The target is a SWIM-type domain-containing protein.

Target sequence: MQEKLKKAKKLVREGKVKIDLISRARIYFQVEGESEVHTVILDRERNRWSCDCAYFALKEKECSHILAAKIFLKKNLRK

Starting nanobody, numbered sequentially: QVQLVESGGGLVQAGGSLTLSCVASGRTVSRYAMGWFRQAPGKEREFVAAIHGRGGSTNYADSVKGRFTISRDDAKNTVYLQMNSLKPEETAVYYCAAMERIREVDDADAYDYWGQGTQVTVSS

Backbone model:
Amino acid sequence: MQEKLKKAKKLVREGKVKIDLISRARIYFQVEGESEVHTVILDRERNRWSCDCAYFALKEKECSHILAAKIFLKKNLRK
Amino acid sequence: QVQLVESGGGLVQAGGSLTLSCVASGRTVSRYAMGWFRQAPGKEREFVAAIHGRGGSTNYADSVKGRFTISRDDAKNTVYLQMNSLKPEETAVYYCAAMERIREVDDADAYDYWGQGTQVTVSS
């Protein structure tokens, strides 16, 4: 079972994800973590996600914040 | 209905500065994304800058980054564009626009309300 997915779904369910700004090149998200708010960026030109959290900075792998933003985007951008 | 009125345009020497204002009426625009666009004769309208209402996040065209600053005063229902180090190629009509629902701030088609524009002329 993937604990990152459980955390991401909880963040979305609790309203901890919001879109801060959308441009044709990038989408900026604010994702509330346990102790601080993180910026998640989708680079739309390269289809690359990034986050300013320690996990992403160290591992360069999808964190729960990025996964939460992906879930949020899939559900909300059409509106 | 939102009405937008730009002001502050005029003639300025290259290297000079100018501040544009955009006063909104009809509704409070504090939650709206606000943008500035410009159009020179014979050219397509291009994105200049945008500011989001919630967190105040900003986005700038690469050509103006570091020289232009967008800001807002929600108490006055007003958005500003401070333009420094102006270049002759920035001569254009500058338009204020408002976006009620979050969409691409650099896409003119995403904006619901537009002002009539104010002329900025930068002489060599």
């Amino acid at each position: 079972m993937q604990e990152k997915l459980k955390k991401a779904k909880k963040l979305v369910r609790e309203g901890k994800v919001k879109i801060d700004l959308i441009s044709r090149a990038r989408i900026y998200f604010q994702v509330e973590g346990e102790s601080e708010v993180h910026t998640v960026i989708l680079d739309r030109e390269r289809n690359r996600w990034s986050c300013d959290c320690a996990y992403f900075a160290l591992k360069e792998k999808e964190c729960s914040h990025i996964l939460a933003a992906k879930i949020f985007l899939k559900k909300n951008l059409r509106k | 209905q939102v009405q937008l009125v730009e002001s502050g345009g005029g003639l300025v020497q290259a290297g000079g500065s100018l501040t544009l204002s955009c006063v909104a009426s009809g509704r409070t625009v504090s939650r709206y994304a606000m943008g500035w666009f410009r159009q020179a004769p014979g050219k397509e309208r291009e994105f200049v800058a945008a500011i989001h209402g919630r967190g105040g996040s900003t986005n700038y065209a690469d050509s103006v980054k570091g020289r232009f600053t967008i800001s807002r005063d929600d108490a006055k229902n007003t958005v500003y564009l401070q333009m420094n180090s102006l270049k002759p190629e920035e001569t254009a009509v500058y338009y204020c626009a408002a976006m009620e629902r979050i969409r691409e701030v650099d896409d003119a088609d995403a904006y619901d309300y537009w002002g009539q524009g104010t002329q900025v002329t930068v002489s060599s």

None of these binders was made or tested, so all structures and binding effects are predictions.

## Variant 1: E104D and D107S

Both changes were in the binder's CDR3. E104 lay against target I22, S23 and R24 and formed a salt bridge with R44, while D107 only grazed R24. Predicted affinity fell, and the variant had no reliable binding pose. Aspartate keeps the charge but is one carbon shorter, so it may not have reached R44, though D107S could also have contributed.

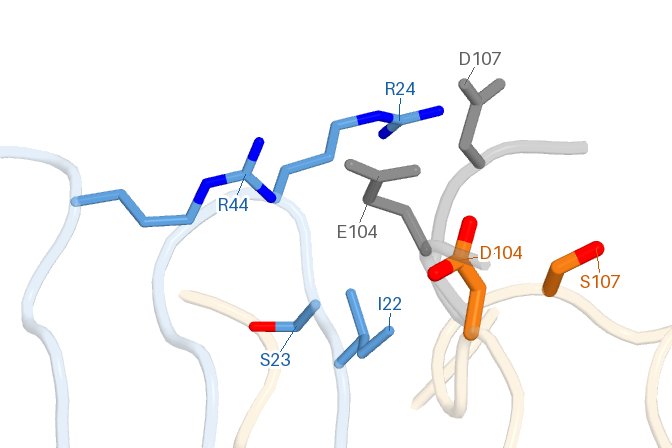
E104D and D107S near target I22, S23, R24 and R44, with old side chains gray, new ones orange and target residues blue. In every panel, a dashed line is a polar contact in that particular model; the text counts only contacts that most of the models share.

## Variant 2: R101K and V105T

In CDR3, R101 had no consistent target contact, whereas V105 rested on target L21 and made a backbone-to-backbone hydrogen bond with I22. The pair was computed to be unfavorable, and its placement was uncertain. Threonine resembles valine in shape, but its hydroxyl probably suited the greasy L21 poorly.

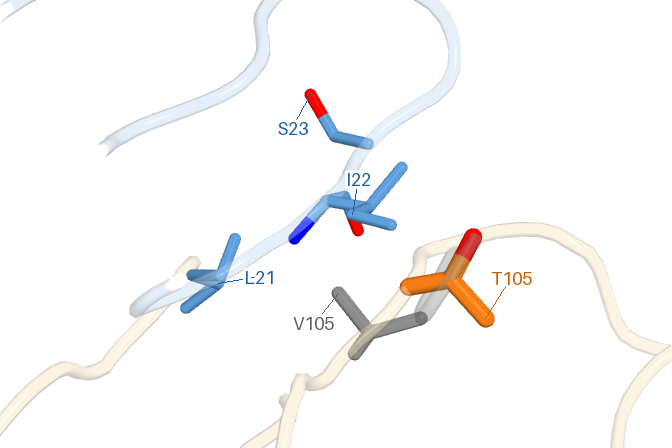
V105T overlaid on the baseline pose, beside target L21, I22 and S23.

## Variant 3: S57W and R103S

The binder's S57, in CDR2, hydrogen-bonded to target D20, and R103, in CDR3, just brushed I22. Predicted affinity dropped, with no dependable pose to inspect. Tryptophan removes the serine hydroxyl and adds a bulky ring, a plausible cause that could not be separated from R103S.

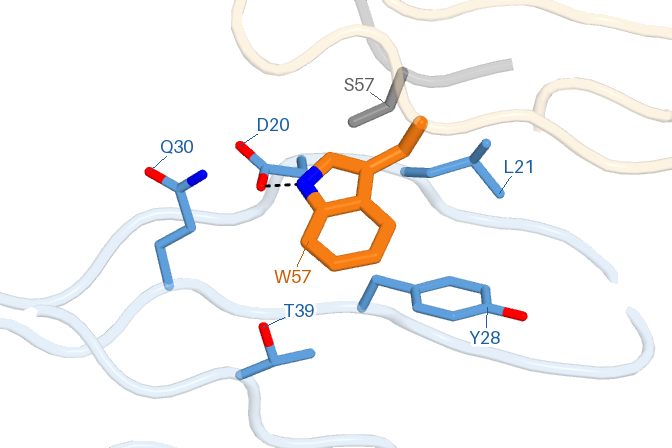
S57W among target D20, L21, Y28, Q30 and T39.

## Variant 4: R103L

Here leucine alone replaced the arginine that skimmed target I22. The change was computed to be unfavorable and left the binding mode unresolved. So faint a contact does not explain the loss; the arginine may have helped shape CDR3.

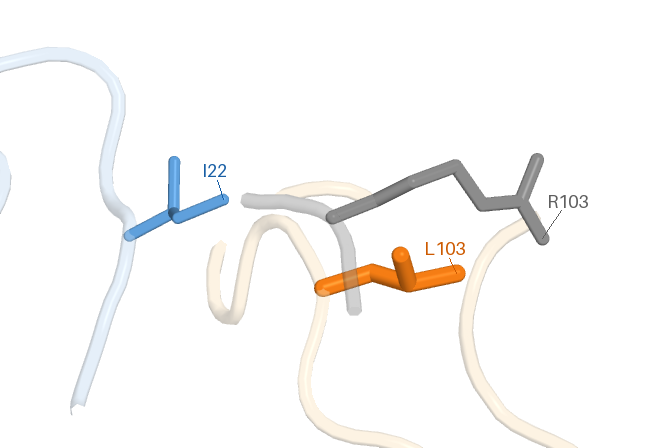
R103L next to target I22.

## Variant 5: R103S and E104R

R103 had only its light touch on target I22, while E104 spanned I22 to R24 and paired with R44. Predicted affinity went down, and the complex could not be modelled with confidence. Reversing the charge at 104 would set an arginine near two target arginines, which likely repelled it, although losing R103 may also have hurt.

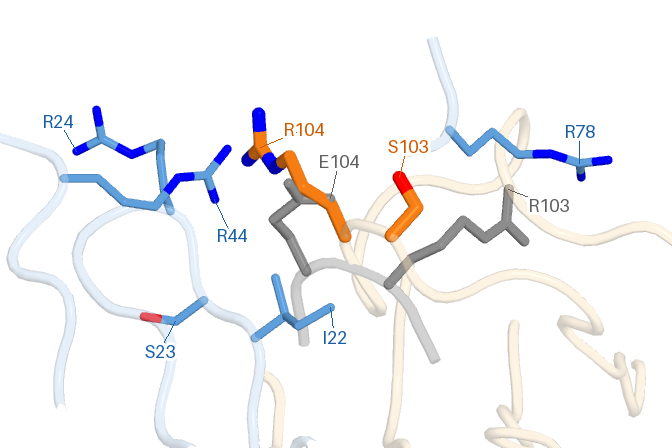
E104R and R103S with target I22, S23, R24, R44 and R78.

## Variant 6: I102V and E104Y

The binder's I102 sat against target I22, and E104 supplied the salt bridge to R44. This combination was computed to be unfavorable and gave no trustworthy pose. Valine offers less hydrophobic surface and tyrosine has no negative charge, so either could have been responsible.

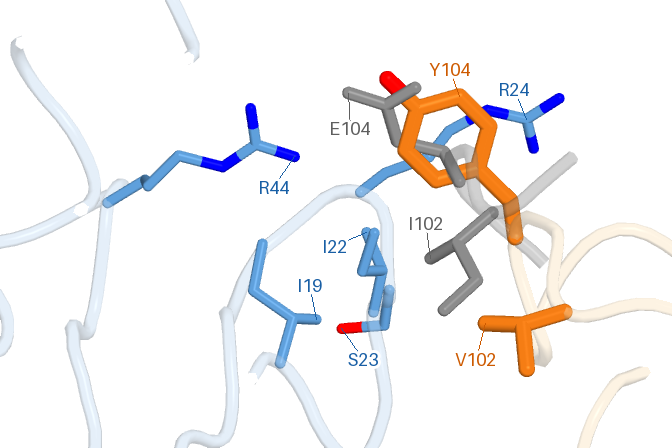
E104Y and I102V near target I19, I22, S23, R24 and R44.

## Variant 7: G56R and I102L

G56, in CDR2, made no lasting contact with the target, and I102 leaned on target I22. Predicted affinity rose, making this variant the baseline.

L102 kept the I22 contact, and R56 found no steady partner. Elsewhere, binder H52 gained a hydrogen bond to the backbone of target D20, and S57 settled against L21. Leucine's different branching may have seated the binder better, but neither change was tried alone.

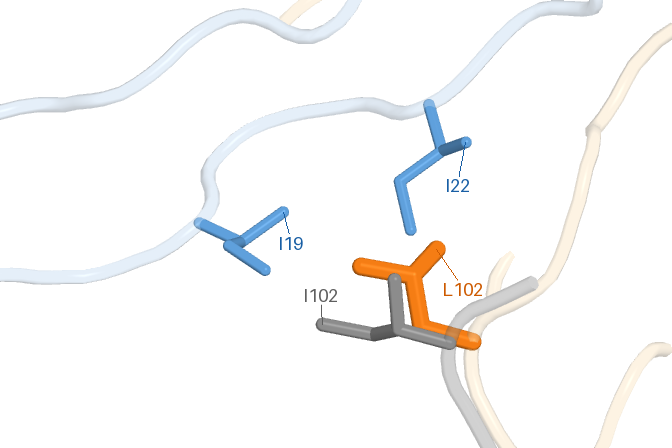
I102L beside target I19 and I22.

## Variant 8: E104I and D106N

Besides the E104 bridge to target R44, this variant altered CDR3's D106, which lay against S23 and R24 and hydrogen-bonded to the R24 backbone. Predicted affinity fell sharply, and no convincing pose emerged. Both acids facing this arginine-bearing patch were neutralized at once, which probably cost much of the electrostatic attraction.

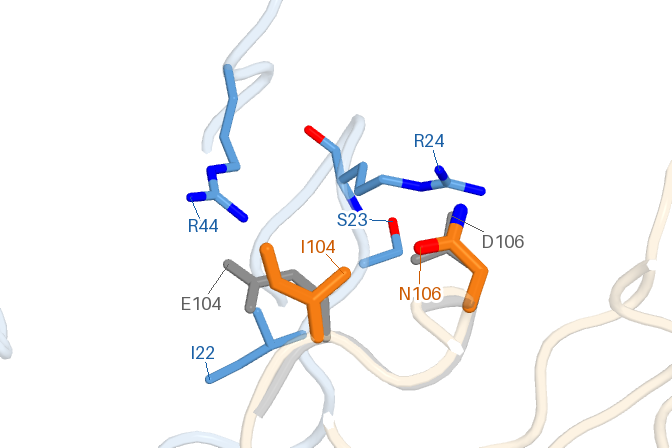
E104I and D106N overlaid on the baseline pose, with target I22, S23, R24 and R44.

## Variant 9: S57P and D106V

The binder's S57 hydrogen-bonded to target D20 and nestled against D20 and L21, while D106 engaged S23 and R24. Together the changes were computed to be strongly unfavorable, leaving the docking uncertain. Proline has neither a hydroxyl nor a backbone NH, and valine's side chain cannot hydrogen-bond, so both loops may have lost polar anchors.

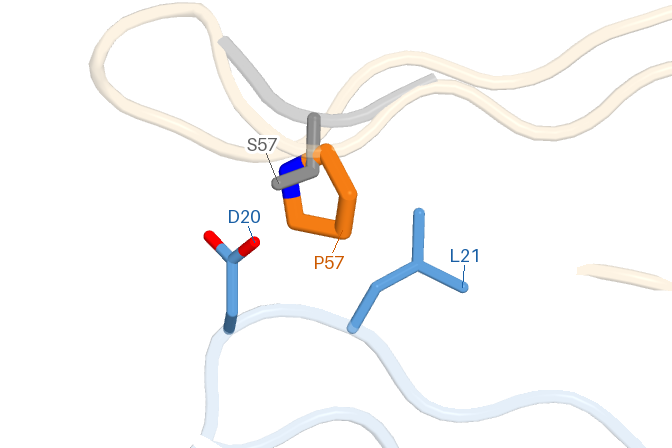
S57P overlaid on the baseline pose, near target D20 and L21.

## Variant 10: R103N

In this baseline, the binder's R103 sat close to target R78, a like charge. Replacing it caused a large fall in predicted affinity, with no well-defined pose. Removing a repulsion would ordinarily help, so the contacts do not account for this. As with R103L, a role in the loop's conformation is possible.

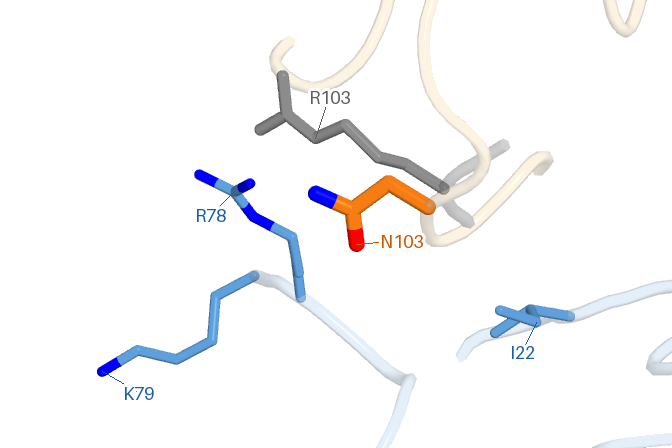
R103N with target I22, R78 and K79.

## Variant 11: V105T

This time the valine that covered target L21 and bonded to the I22 backbone was changed by itself. Predicted affinity dropped steeply, and the binder could not be placed reliably. Swapping one methyl for a hydroxyl was enough. Threonine can still form backbone hydrogen bonds, which suggests that the nonpolar contact with L21 mattered.

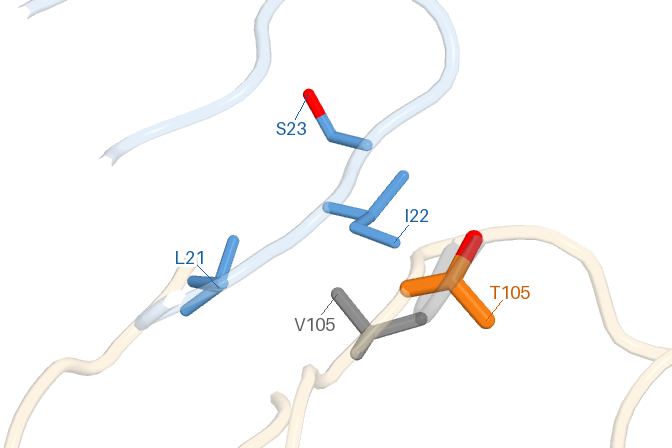
V105T overlaid on the baseline pose, against target L21, I22 and S23.

## Variant 12: H52S and A110N

H52, in CDR2, pressed against target D20 and hydrogen-bonded to its backbone; A110, in CDR3, had no regular target contact. The pair was computed to be highly favorable and became the baseline.

S52 hydrogen-bonded to D20 and lay against both D20 and L21, while N110 stayed off the interface. Binder R56 now reached target Q30 and V37, and the S57 backbone bonded to D20, although N59 lost its contact with L21. The smaller serine may have let CDR2 sit closer, but an indirect contribution from A110N cannot be excluded.

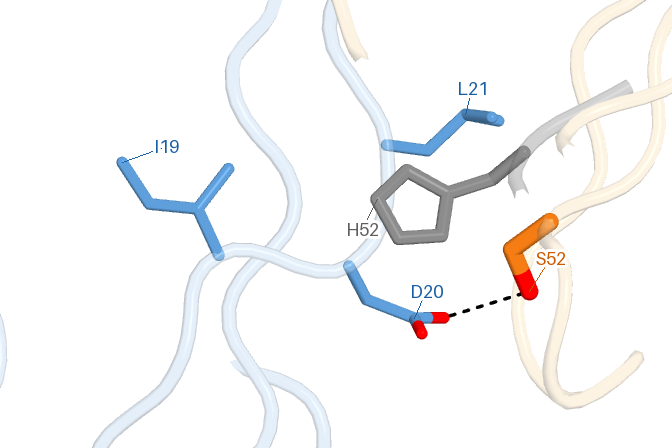
H52S beside target I19, D20 and L21.

## Variant 13: R54M and T58V

Within CDR2, R54 had no stable target partner, and T58 only skirted target L21 and Y28. Predicted affinity was essentially unchanged, so the baseline stayed. M54 brushed D20, and V58 kept the same faint contacts. Apparently neither nonpolar replacement was buried enough to matter.

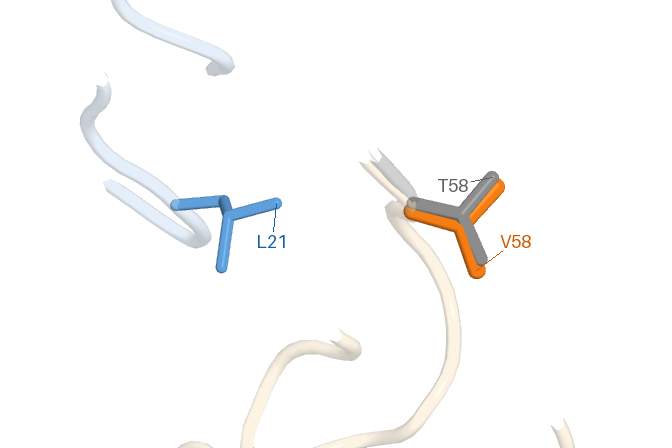
T58V near target L21.

## Variant 14: A50D and L102A

The binder's A50, in CDR2, lightly touched target L21, while L102 by now fitted against I19, L21 and I22. These changes were computed to be very unfavorable, and the pose became indeterminate. Alanine would leave that hydrophobic patch largely uncovered, and aspartate would bring a charge next to L21; either might have sufficed.

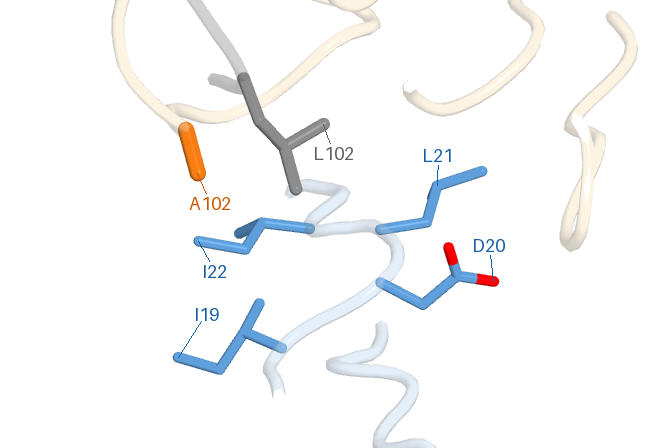
L102A with target I19, D20, L21 and I22.

## Variant 15: I51V and R56H

In CDR2, I51 made marginal contact with target L21. R56 lay along Q30 and V37 and hydrogen-bonded to the V37 backbone. Predicted affinity held about level, and the baseline was kept. V51 still grazed L21, while H56 retained only Q30, so the V37 contacts seem to have contributed little.

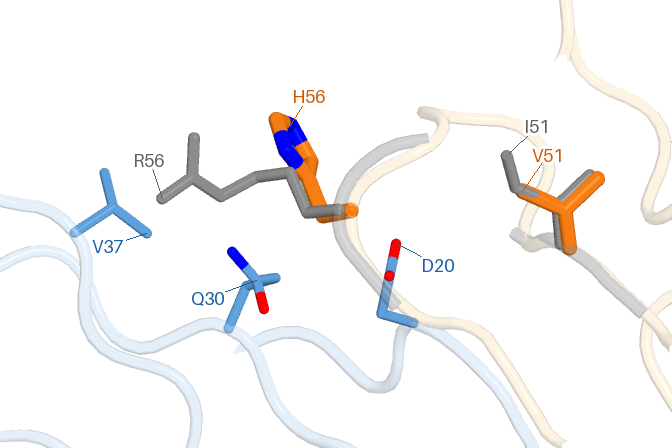
R56H and I51V with target D20, Q30 and V37.

## Variant 16: R54S

Serine replaced the CDR2 arginine that had no steady hold on the target. Predicted affinity rose, and the change was carried into the baseline. S54 formed a hydrogen bond to target D20, joining S52 and S57 around that acid. Since methionine here, alongside T58V, had made no difference, the gain probably came from the new bond more than from removing arginine.

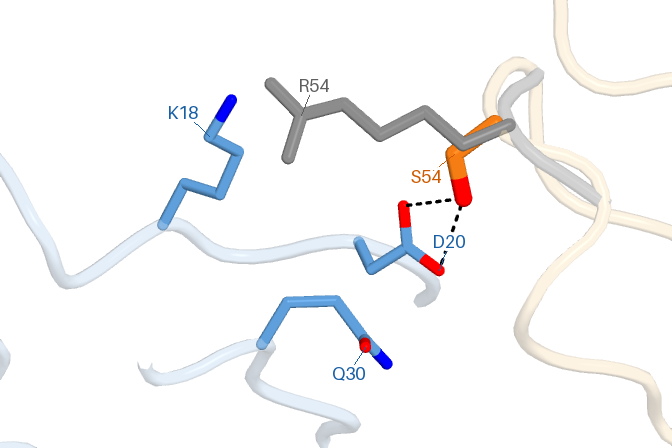
R54S near target K18, D20 and Q30.

## Variant 17: V105P

The binder's V105 still sat on target L21 and paired with the I22 backbone. Proline was computed to be severely unfavorable, and no credible pose was found. Although nonpolar, it lacks a backbone NH and restricts the chain, so it likely disrupted the pairing with the target strand.

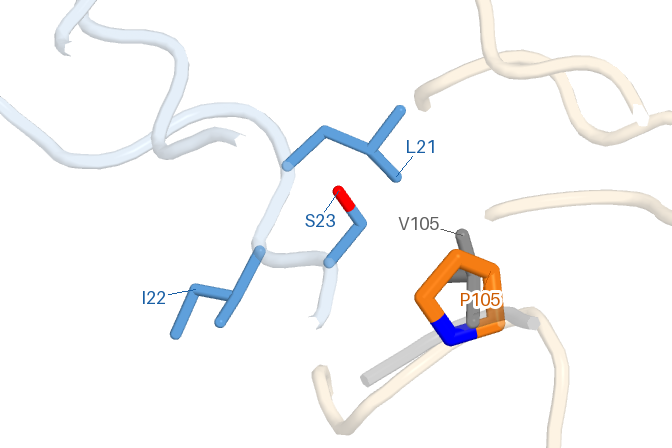
V105P beside target L21, I22 and S23.

## Variant 18: L102V and D106S

Binder L102 covered target I19, L21 and I22, and D106 lay on S23 and R24, bonding to the R24 backbone. Predicted affinity fell, so the baseline stood.

V102 kept L21 and I22 but missed I19, and S106 made only a hydrogen bond to R24. The E104 salt bridge to target R44 disappeared, as did the bonds from the S57 backbone to D20 and from N59 to Y28. In exchange, binder N59 touched S23, V105 touched I22, and E104 bonded to the R24 backbone. The shorter side chain and missing charge may have shifted the binder into a poorer fit.

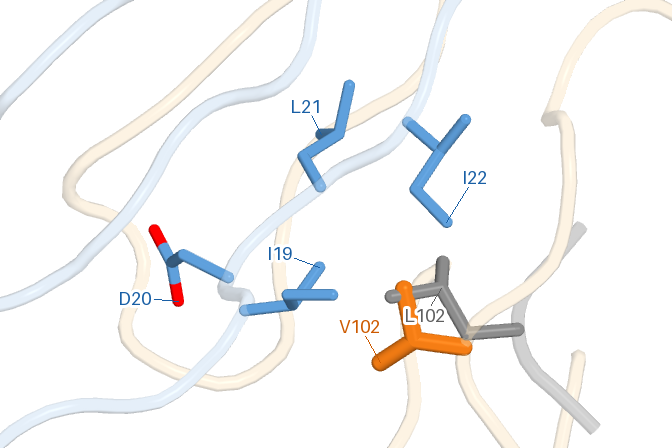
L102V with target I19, D20, L21 and I22.

## The best design and what the predictions favor

Variant 16 was best overall, carrying H52S, R54S, G56R, I102L and A110N. Its predicted affinity was far above that of the start, and its interface was modelled with confidence.

Final sequence: QVQLVESGGGLVQAGGSLTLSCVASGRTVSRYAMGWFRQAPGKEREFVAAISGSGRSTNYADSVKGRFTISRDDAKNTVYLQMNSLKPEETAVYYCAAMERLREVDDADNYDYWGQGTQVTVSS

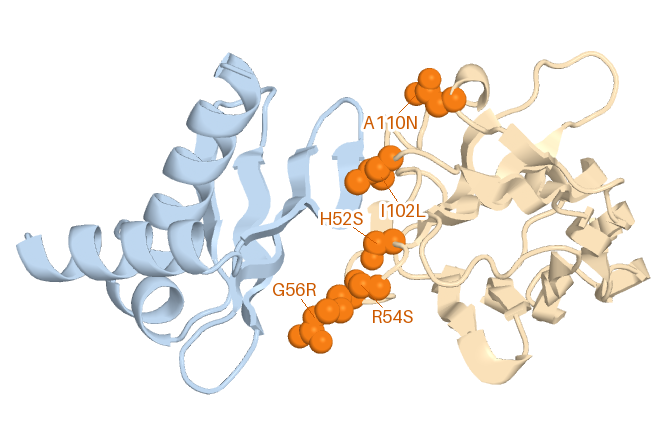
The whole final complex, with the target pale blue, the binder pale orange and side chains that differ from the start as orange spheres.

The predictions favor a binder that grips the target strand from I19 to S23 with both CDR2 and CDR3. Target D20 is best served by small hydroxyl side chains at binder positions 52, 54 and 57. The hydrophobic I19, L21 and I22 call for leucine at 102 and valine at 105, whose backbone pairs with I22. Beyond the strand, the predictions favor acids: E104 bridging to target R44 and D106 lying against R24. At the edge, binder N59 bonds to target Y28 and R56 covers Q30 and V37, though positions 51, 56 and 58 tolerated the changes tried.

The clearest things to avoid are threonine or proline at 105 and replacing R103, which lowered predicted affinity despite that residue's sparse contacts. Shrinking 102, altering the acids at 104 and 106, and putting tryptophan or proline at 57 also look unfavorable, though that evidence came only from paired changes.